# A minibinder for a Siphonobacter nuclease

The target is a nuclease from Siphonobacter, possibly a single domain of it.

Target sequence: MAARLASNLLIENLKQEVNGLLYTSESDAPFEVNALPEWQEETPPEAEALRTLLGLEADVPVKIQKIESFFRPLLKTYDWFGEEENQTVERYQQLKSFVATQLTKPQVYRVGEVEIDIYIVGQSVDGPWVSLKTKATETE

Starting binder sequence: DDDDIEEIKEKIYEAIQELFEEYGNGEELIKAVRRMIWYLLREYDNEDIEKELKKILEEFLKRIKKQ

Predicted structure:
Amino acid sequence: MAARLASNLLIENLKQEVNGLLYTSESDAPFEVNALPEWQEETPPEAEALRTLLGLEADVPVKIQKIESFFRPLLKTYDWFGEEENQTVERYQQLKSFVATQLTKPQVYRVGEVEIDIYIVGQSVDGPWVSLKTKATETE
Amino acid sequence: DDDDIEEIKEKIYEAIQELFEEYGNGEELIKAVRRMIWYLLREYDNEDIEKELKKILEEFLKRIKKQ
């Protein structure tokens, strides 16, 4: 079993995992990796705590999503896929595996409407929390 | 429902036209259309829509190759 990384090295490796990877919605967005030092609890923040951490107004919607639900549609393949699509799915699988092995209590937050900030938050083995952020544009 | 599918198809054709105006006819247009189709497959998550999206992509690719 691969050793779990302490937060500083974990952040560096997570940046490598997502370097050049885009999350595609109606827009394309890269992933950003940050420490979340203001969160020092042993459970993921609930929606209200996340609003406080991010400095959000009370009327900004925050929806919590399970990590499996976030990745499941990204990992589905279709028979028309070519090399580029298959490589992107492989990158998403690698990212999912990294999150599953290196972080505990991972949780996904979808913040806003139409222009959505998506955060994947999880705890490193030595205690600090980290976030992986991307953006989606989803008109309904 | 057929009405919902027709509305979706109309939006997709309009989006393809916008991509054509932005990228012109070439490899970048093809990539943009493939990425859009992939996103829509995730958004709708519906077997009937999936089949229609595949048909639209196939027809698009045929027309591009004829040029």

Every structure and binding effect we discuss here is computed rather than measured.

## 1. W38I/R42L

We begin with W38I/R42L, which is predicted to impair binding relative to the starting design. On the binder's second helix, Trp38 rests against the target's Trp80, Phe81, Glu85, Thr88 and Val89, whereas the smaller isoleucine reaches only Trp80. Leucine at binder position 42 keeps the arginine's contacts with target Pro73 and Leu74, and touches Thr24 without the former hydrogen bond to its backbone. The shrunken footprint at 38 is a plausible cause, though the edits come together. The starting design remains the current lead.

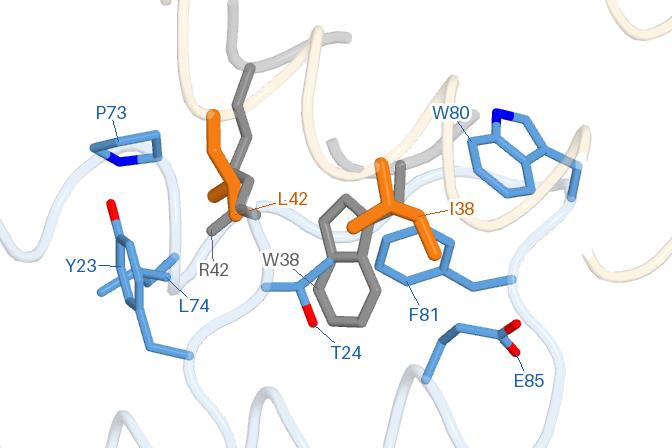
W38I/R42L is shown with old side chains in gray, new ones in orange and target residues in blue, including Thr24, Pro73, Leu74, Trp80 and Phe81. Only one of the repeated predictions is pictured each time, with dashes for its possible hydrogen bonds; some don't hold up in repeat predictions, and the text doesn't count them.

## 2. E43R/E58R

With E43R/E58R, predicted binding is essentially unchanged. Neither binder glutamate has a steady partner on the target. Arg43, on the second helix, forms salt bridges with target Glu26 and Glu138 and a hydrogen bond to the backbone of Thr139, while Arg58, on the third helix, finds nothing. Meanwhile, binder Ile37 and Leu41 lose touch with target Trp80, which may offset any gain. We keep neither edit.

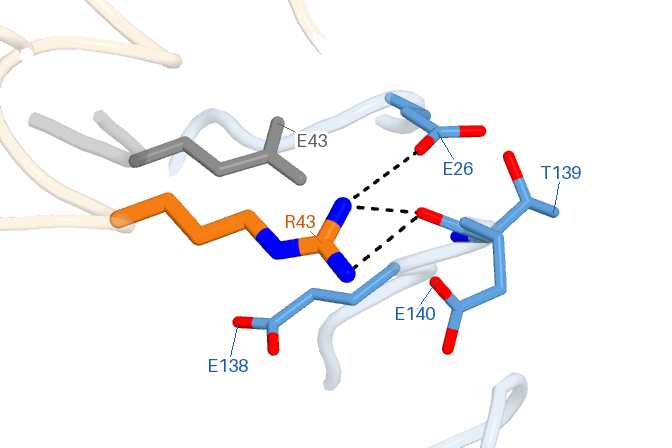
E43R is shown with target Glu26, Glu138, Thr139 and Glu140.

## 3. W38N/L57V

W38N/L57V is far less likely to bind, by the model. In the current lead, binder Trp38 and Leu57 both lean on target Trp80, from the second and third helices respectively. The variant cannot be placed reliably on the target, so we have no new contacts to inspect. Shrinking both side chains, and making one polar, probably leaves too little nonpolar surface to meet the target's aromatic rings. Both edits are dropped.

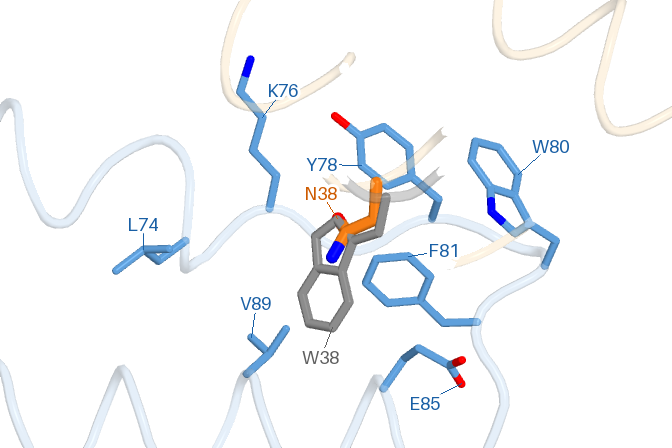
W38N is shown among target residues including Tyr78, Trp80, Phe81, Glu85 and Val89.

## 4. Y39A/K54N

Y39A/K54N is predicted to improve binding. Binder Tyr39, on the second helix, lies against target Ser25 and Glu26, and alanine retains only Ser25. On the third helix, Lys54 has a salt bridge to target Asp79; asparagine gives that up, touching Tyr78 and hydrogen bonding to Trp80 instead.

Other contacts shift too: binder Arg35 gains a hydrogen bond to the backbone of target Ser25, while Trp38 loses target Val89. Less bulk at 39 may let the helix settle against the target loop, or the short, polar Asn54 may suit the aromatic residues better. We cannot divide the credit, and both edits go forward in the current lead.

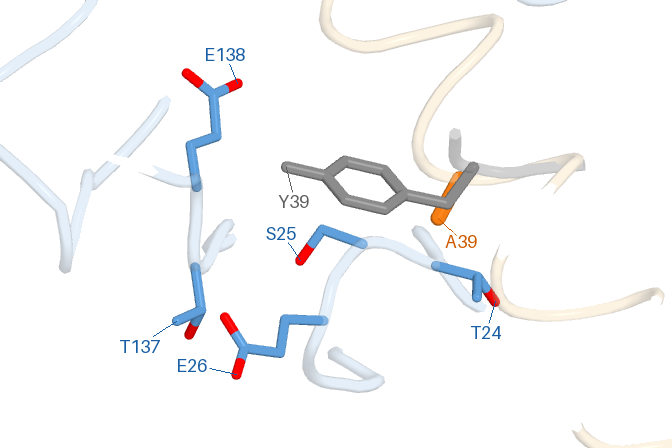
Y39A is shown near target Thr24, Ser25, Glu26, Thr137 and Glu138.

## 5. L41F/R42K

By the model, L41F/R42K makes the binder much less likely to bind. In the current lead, binder Leu41 touches target Tyr78, and its neighbor Arg42 lies along Thr24, Pro73 and Leu74, with a hydrogen bond to the Thr24 backbone. The variant has no dependable bound arrangement. Phenylalanine might crowd Tyr78, or lysine might put its charge awkwardly close to nonpolar groups, but neither idea is tested separately. The current lead stands.

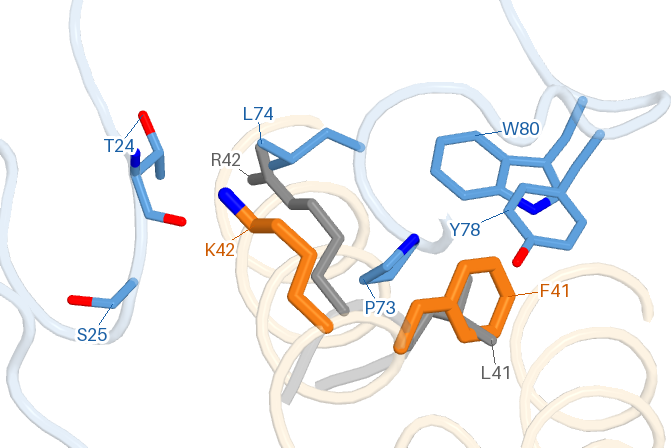
L41F/R42K is laid onto the earlier design's pose, beside target residues including Thr24, Pro73, Leu74 and Tyr78.

## 6. W38I/D45F

Next comes W38I/D45F, and it is predicted to impair binding. Isoleucine at binder position 38 holds on to target Trp80 and Phe81 but loses Glu85 and Thr88. Asp45, in the binder loop after the second helix, makes salt bridges with target Arg72 and Lys76 and touches Pro73. Phenylalanine meets the same residues but has no charge to offer. Either loss could matter, and binder Glu50 also loses its hydrogen bond to target Tyr78. We discard the pair.

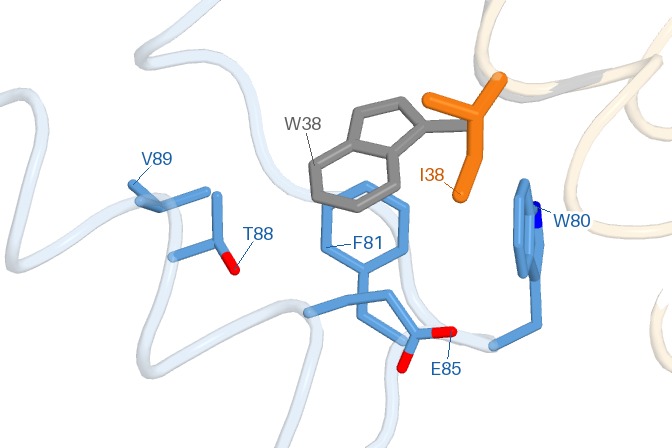
W38I is shown with target Trp80, Phe81, Glu85, Thr88 and Val89.

## 7. R42I

R42I, on its own, is more likely to bind, by the model. Isoleucine at binder position 42 keeps the arginine's contacts with target Thr24, Pro73 and Leu74 and gives up the hydrogen bond to the Thr24 backbone. Binder Trp38 now reaches Thr24 as well, while Arg35 no longer rests on it.

Because this is a single edit, we can credit it directly. The likely reason is that this largely nonpolar patch suits a compact hydrocarbon side chain better than a long, charged one. Leucine makes the same contacts in design 1, where W38I could have masked a benefit. Ile42 joins Ala39 and Asn54 in the current lead.

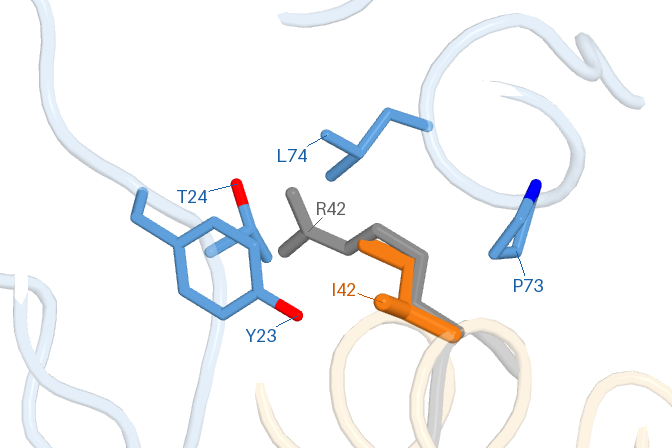
R42I is shown with target Tyr23, Thr24, Pro73 and Leu74.

## 8. E43R

E43R alone leaves predicted binding about where it is. In the current lead, binder Glu43 hydrogen bonds to target Thr139 but sits near the like-charged Glu138. Arginine replaces that apparent repulsion with salt bridges to target Glu26 and Glu138, and keeps the bond to the Thr139 backbone while losing the one to its side chain. Why no gain? Perhaps these charges are exposed enough that water competes well for them. Glu43 stays.

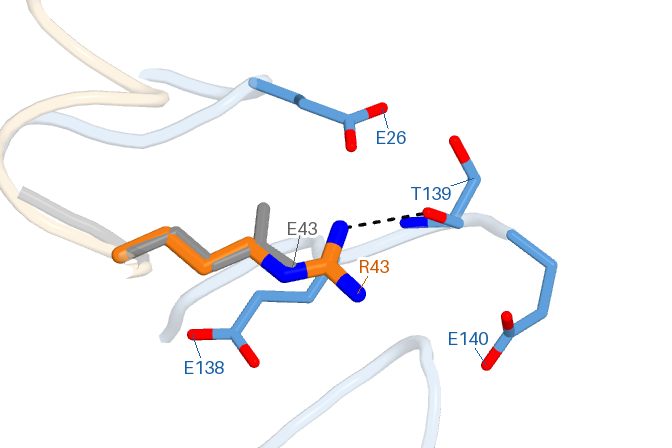
E43R is shown beside target Glu26, Glu138, Thr139 and Glu140.

## 9. R35H/E43R

For R35H/E43R, the model sees no real change in the likelihood of binding. Binder Arg35, on the second helix, has a salt bridge with target Asp28; histidine hydrogen bonds to that aspartate and also touches Thr24. Arg43 again pairs with target Glu26 and Glu138. Since E43R is neutral by itself, a hydrogen bond at 35 seems to serve about as well as the salt bridge. Neither edit is kept.

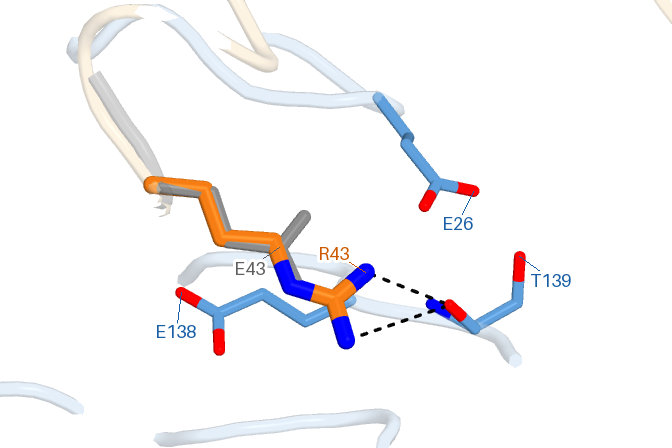
E43R is shown with target Glu26, Glu138 and Thr139.

## 10. E43L/N54M

E43L/N54M is less likely to bind, by the model. Leucine at binder position 43 still touches target Glu138 but loses the hydrogen bonds to Thr139. Methionine at 54 lies against target Tyr78 and Trp80, without the asparagine's hydrogen bond to Trp80. Both edits exchange polar interactions for nonpolar contact, which suggests that at least one of these sites values its hydrogen bonding. We stay with the current lead.

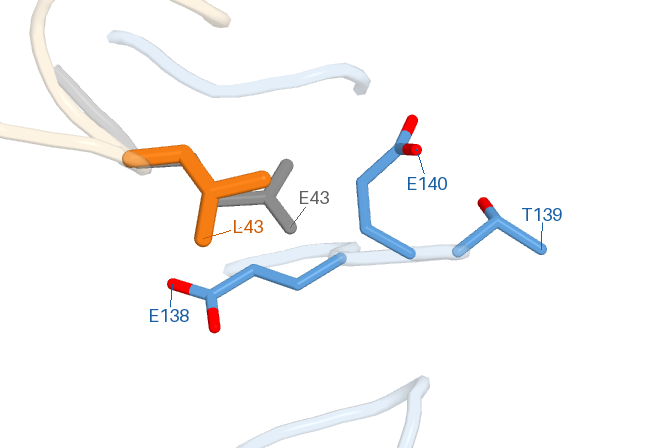
E43L is shown next to target Glu138, Thr139 and Glu140.

## 11. E43R/E58R

Applied to the current lead, E43R/E58R is predicted to make little difference to binding. Binder Arg43 trades the glutamate's like-charge encounter for salt bridges with target Glu26 and Glu138. This time Arg58 reaches target Asp79, where Glu58 has no partner, and binder Ile37 and Leu41 regain target Trp80. The interface looks richer, and the contacts do not explain why the prediction stays level. Neither edit goes forward.

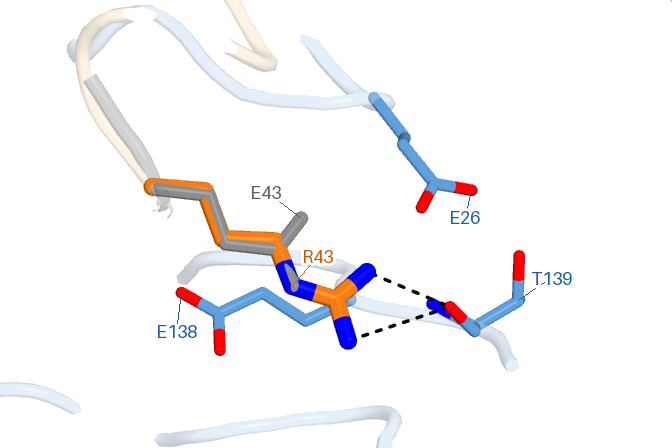
E43R is drawn alongside target Glu26, Glu138 and Thr139.

## 12. K31R

K31R has no appreciable effect on predicted binding. At this position on the binder's second helix, neither lysine nor arginine makes a lasting contact with the target. The positive charge is preserved too, so there is little for the target to notice. We retain Lys31.

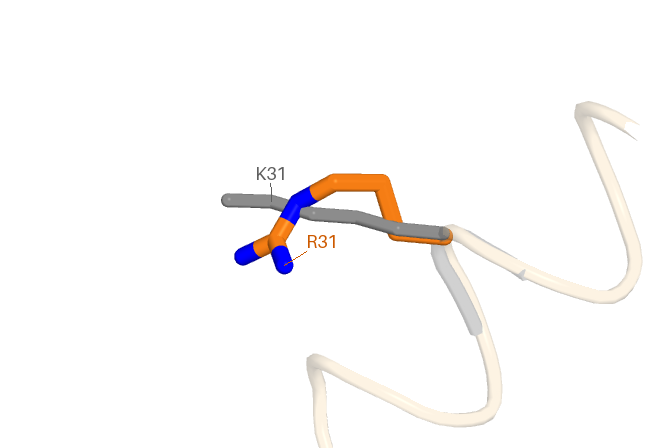
K31R is shown with no target residue close enough to draw.

## 13. E14R/M36A

Predicted binding holds steady with E14R/M36A. One edit reverses a charge on the binder's first helix, and the other trims a nonpolar side chain on the second. These are substantial chemical changes, but neither position engages the target before or after, which probably explains the indifference. The current lead is unchanged.

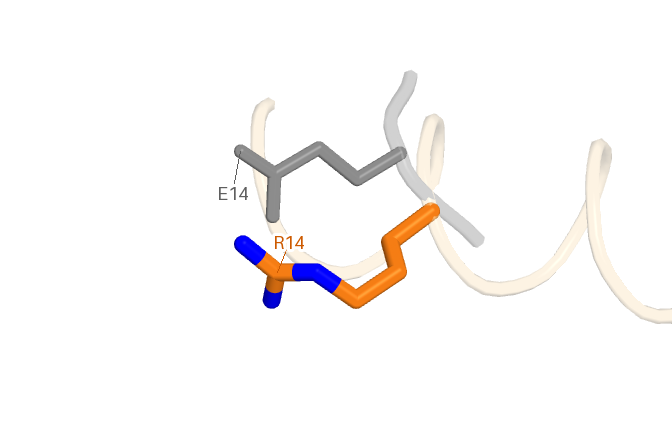
E14R is shown, with no target residue near enough to include.

## 14. R35H/L61I

R35H/L61I is about as likely to bind as the current lead, by the model. Histidine at binder position 35 again replaces the salt bridge to target Asp28 with a hydrogen bond. Position 61, on the third helix, stays clear of the target as either leucine or isoleucine. Asp28 appears content with either polar partner, and we keep neither edit.

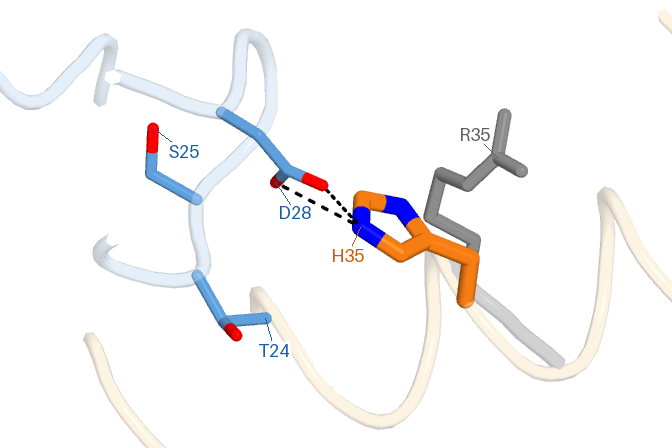
R35H is shown with target Thr24, Ser25 and Asp28.

## 15. K31R/E43R

Combining K31R/E43R neither improves nor impairs predicted binding to any clear degree. Binder position 31 remains out of contact. Arg43 bridges to target Glu26 and bonds to the Thr139 backbone, but here it touches Glu138 without forming a salt bridge. As with the glutamate it replaces, the exact charge pairing seems to matter little. Both edits are set aside.

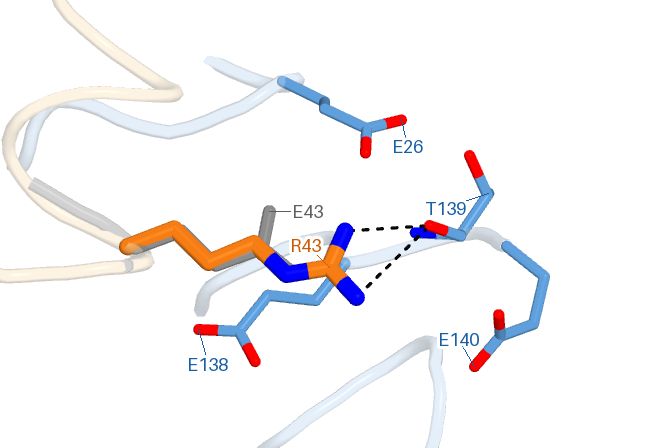
E43R is shown near target Glu26, Glu138, Thr139 and Glu140.

## 16. D1S/I8V

With D1S/I8V, the predicted likelihood of binding is much the same. The edits remove a negative charge at the binder's amino terminus and shorten a side chain on its first helix. Neither the old nor the new residues have a steady target partner, so the current lead carries on.

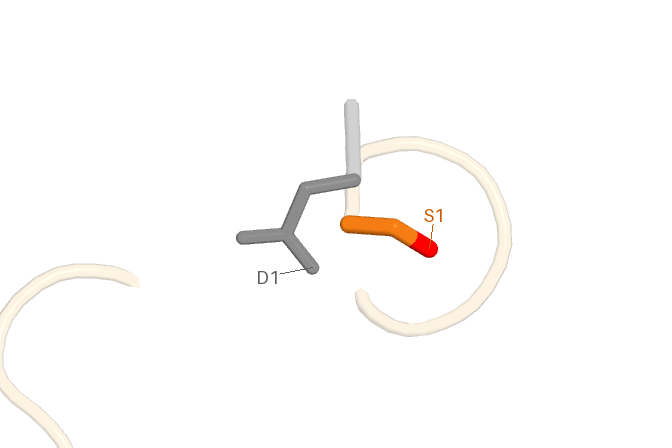
D1S is shown without target residues, as none lies close enough.

## 17. W38D/L41V

W38D/L41V is predicted to impair binding severely. In the current lead, binder Trp38 spans target Thr24, Trp80, Phe81, Glu85, Thr88 and Val89, and Leu41 rests on Tyr78. No trustworthy complex emerges for the variant. Aspartate would remove the large ring and put a negative charge near both nonpolar residues and Glu85, while valine would shorten the reach toward Tyr78. The result fits the other tryptophan replacements, although a second edit again shares the blame. We discard both.

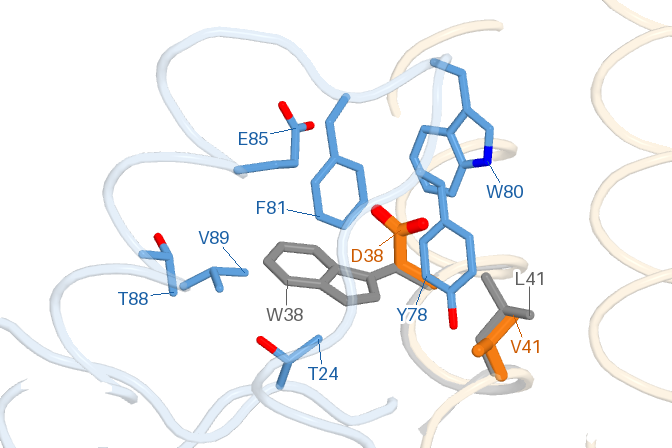
W38D/L41V is laid onto the earlier design's pose, among target residues including Tyr78, Trp80, Phe81 and Glu85.

## 18. E22K

E22K leaves predicted binding essentially level. This charge reversal on the binder's first helix involves no steady target contact with either side chain, so it presumably lies too far away to matter. Glu22 stays.

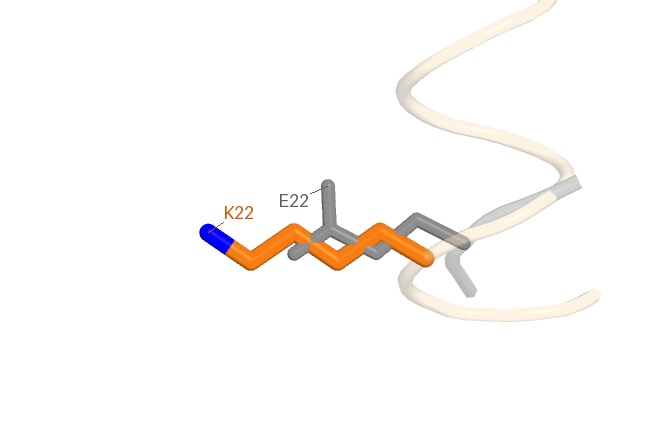
E22K is shown with no target residue within drawing range.

## What the target wants

The best design overall is design 7, carrying Y39A/R42I/K54N. By the model, it is far more likely to bind than the starting design, and its interface is predicted with confidence.

Final binder sequence: DDDDIEEIKEKIYEAIQELFEEYGNGEELIKAVRRMIWALLIEYDNEDIEKELNKILEEFLKRIKKQ

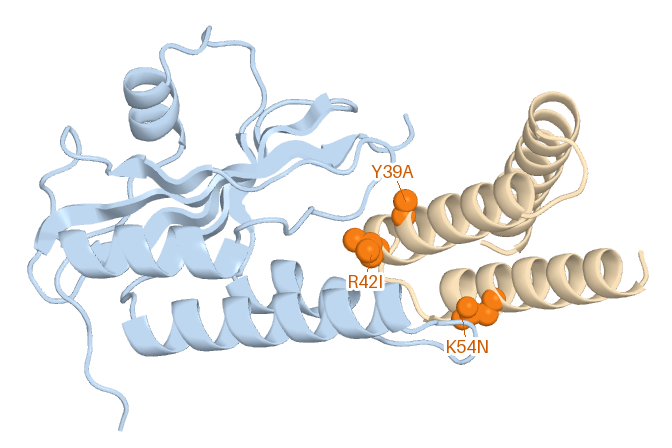
The whole final complex is shown with the target in pale blue, the binder in pale orange and the side chains that differ from the start as orange spheres.

The predictions favor an interface built on the binder's second helix. At its center is a large aromatic side chain, Trp38, against the target surface around Trp80 and Phe81. Every design that replaces it fares worse, though always with another edit present. The cleanest evidence is at binder position 42, where nonpolar isoleucine is favored over arginine against target Thr24, Pro73 and Leu74. A small residue at 39, beside target Ser25, and asparagine at 54, hydrogen bonding to target Trp80, are favored as a pair.

Around this center, binder Leu41 and Glu50 meet target Tyr78, Arg34 and Leu57 meet Trp80, and Arg34 also pairs with Glu85. Binder Asp45 answers the target's positive Arg72 and Lys76. None of these is tested alone, but all are reasonable to preserve. Binder positions 35 and 43 are more forgiving, accepting arginine or histidine at 35 and glutamate or arginine at 43.

The predictions argue against shrinking Trp38 or making it polar, against combining Phe41 with Lys42, and against making 43 and 54 nonpolar together. They offer little reward for extra salt bridges from 43 and 58, or for edits that never reach the target.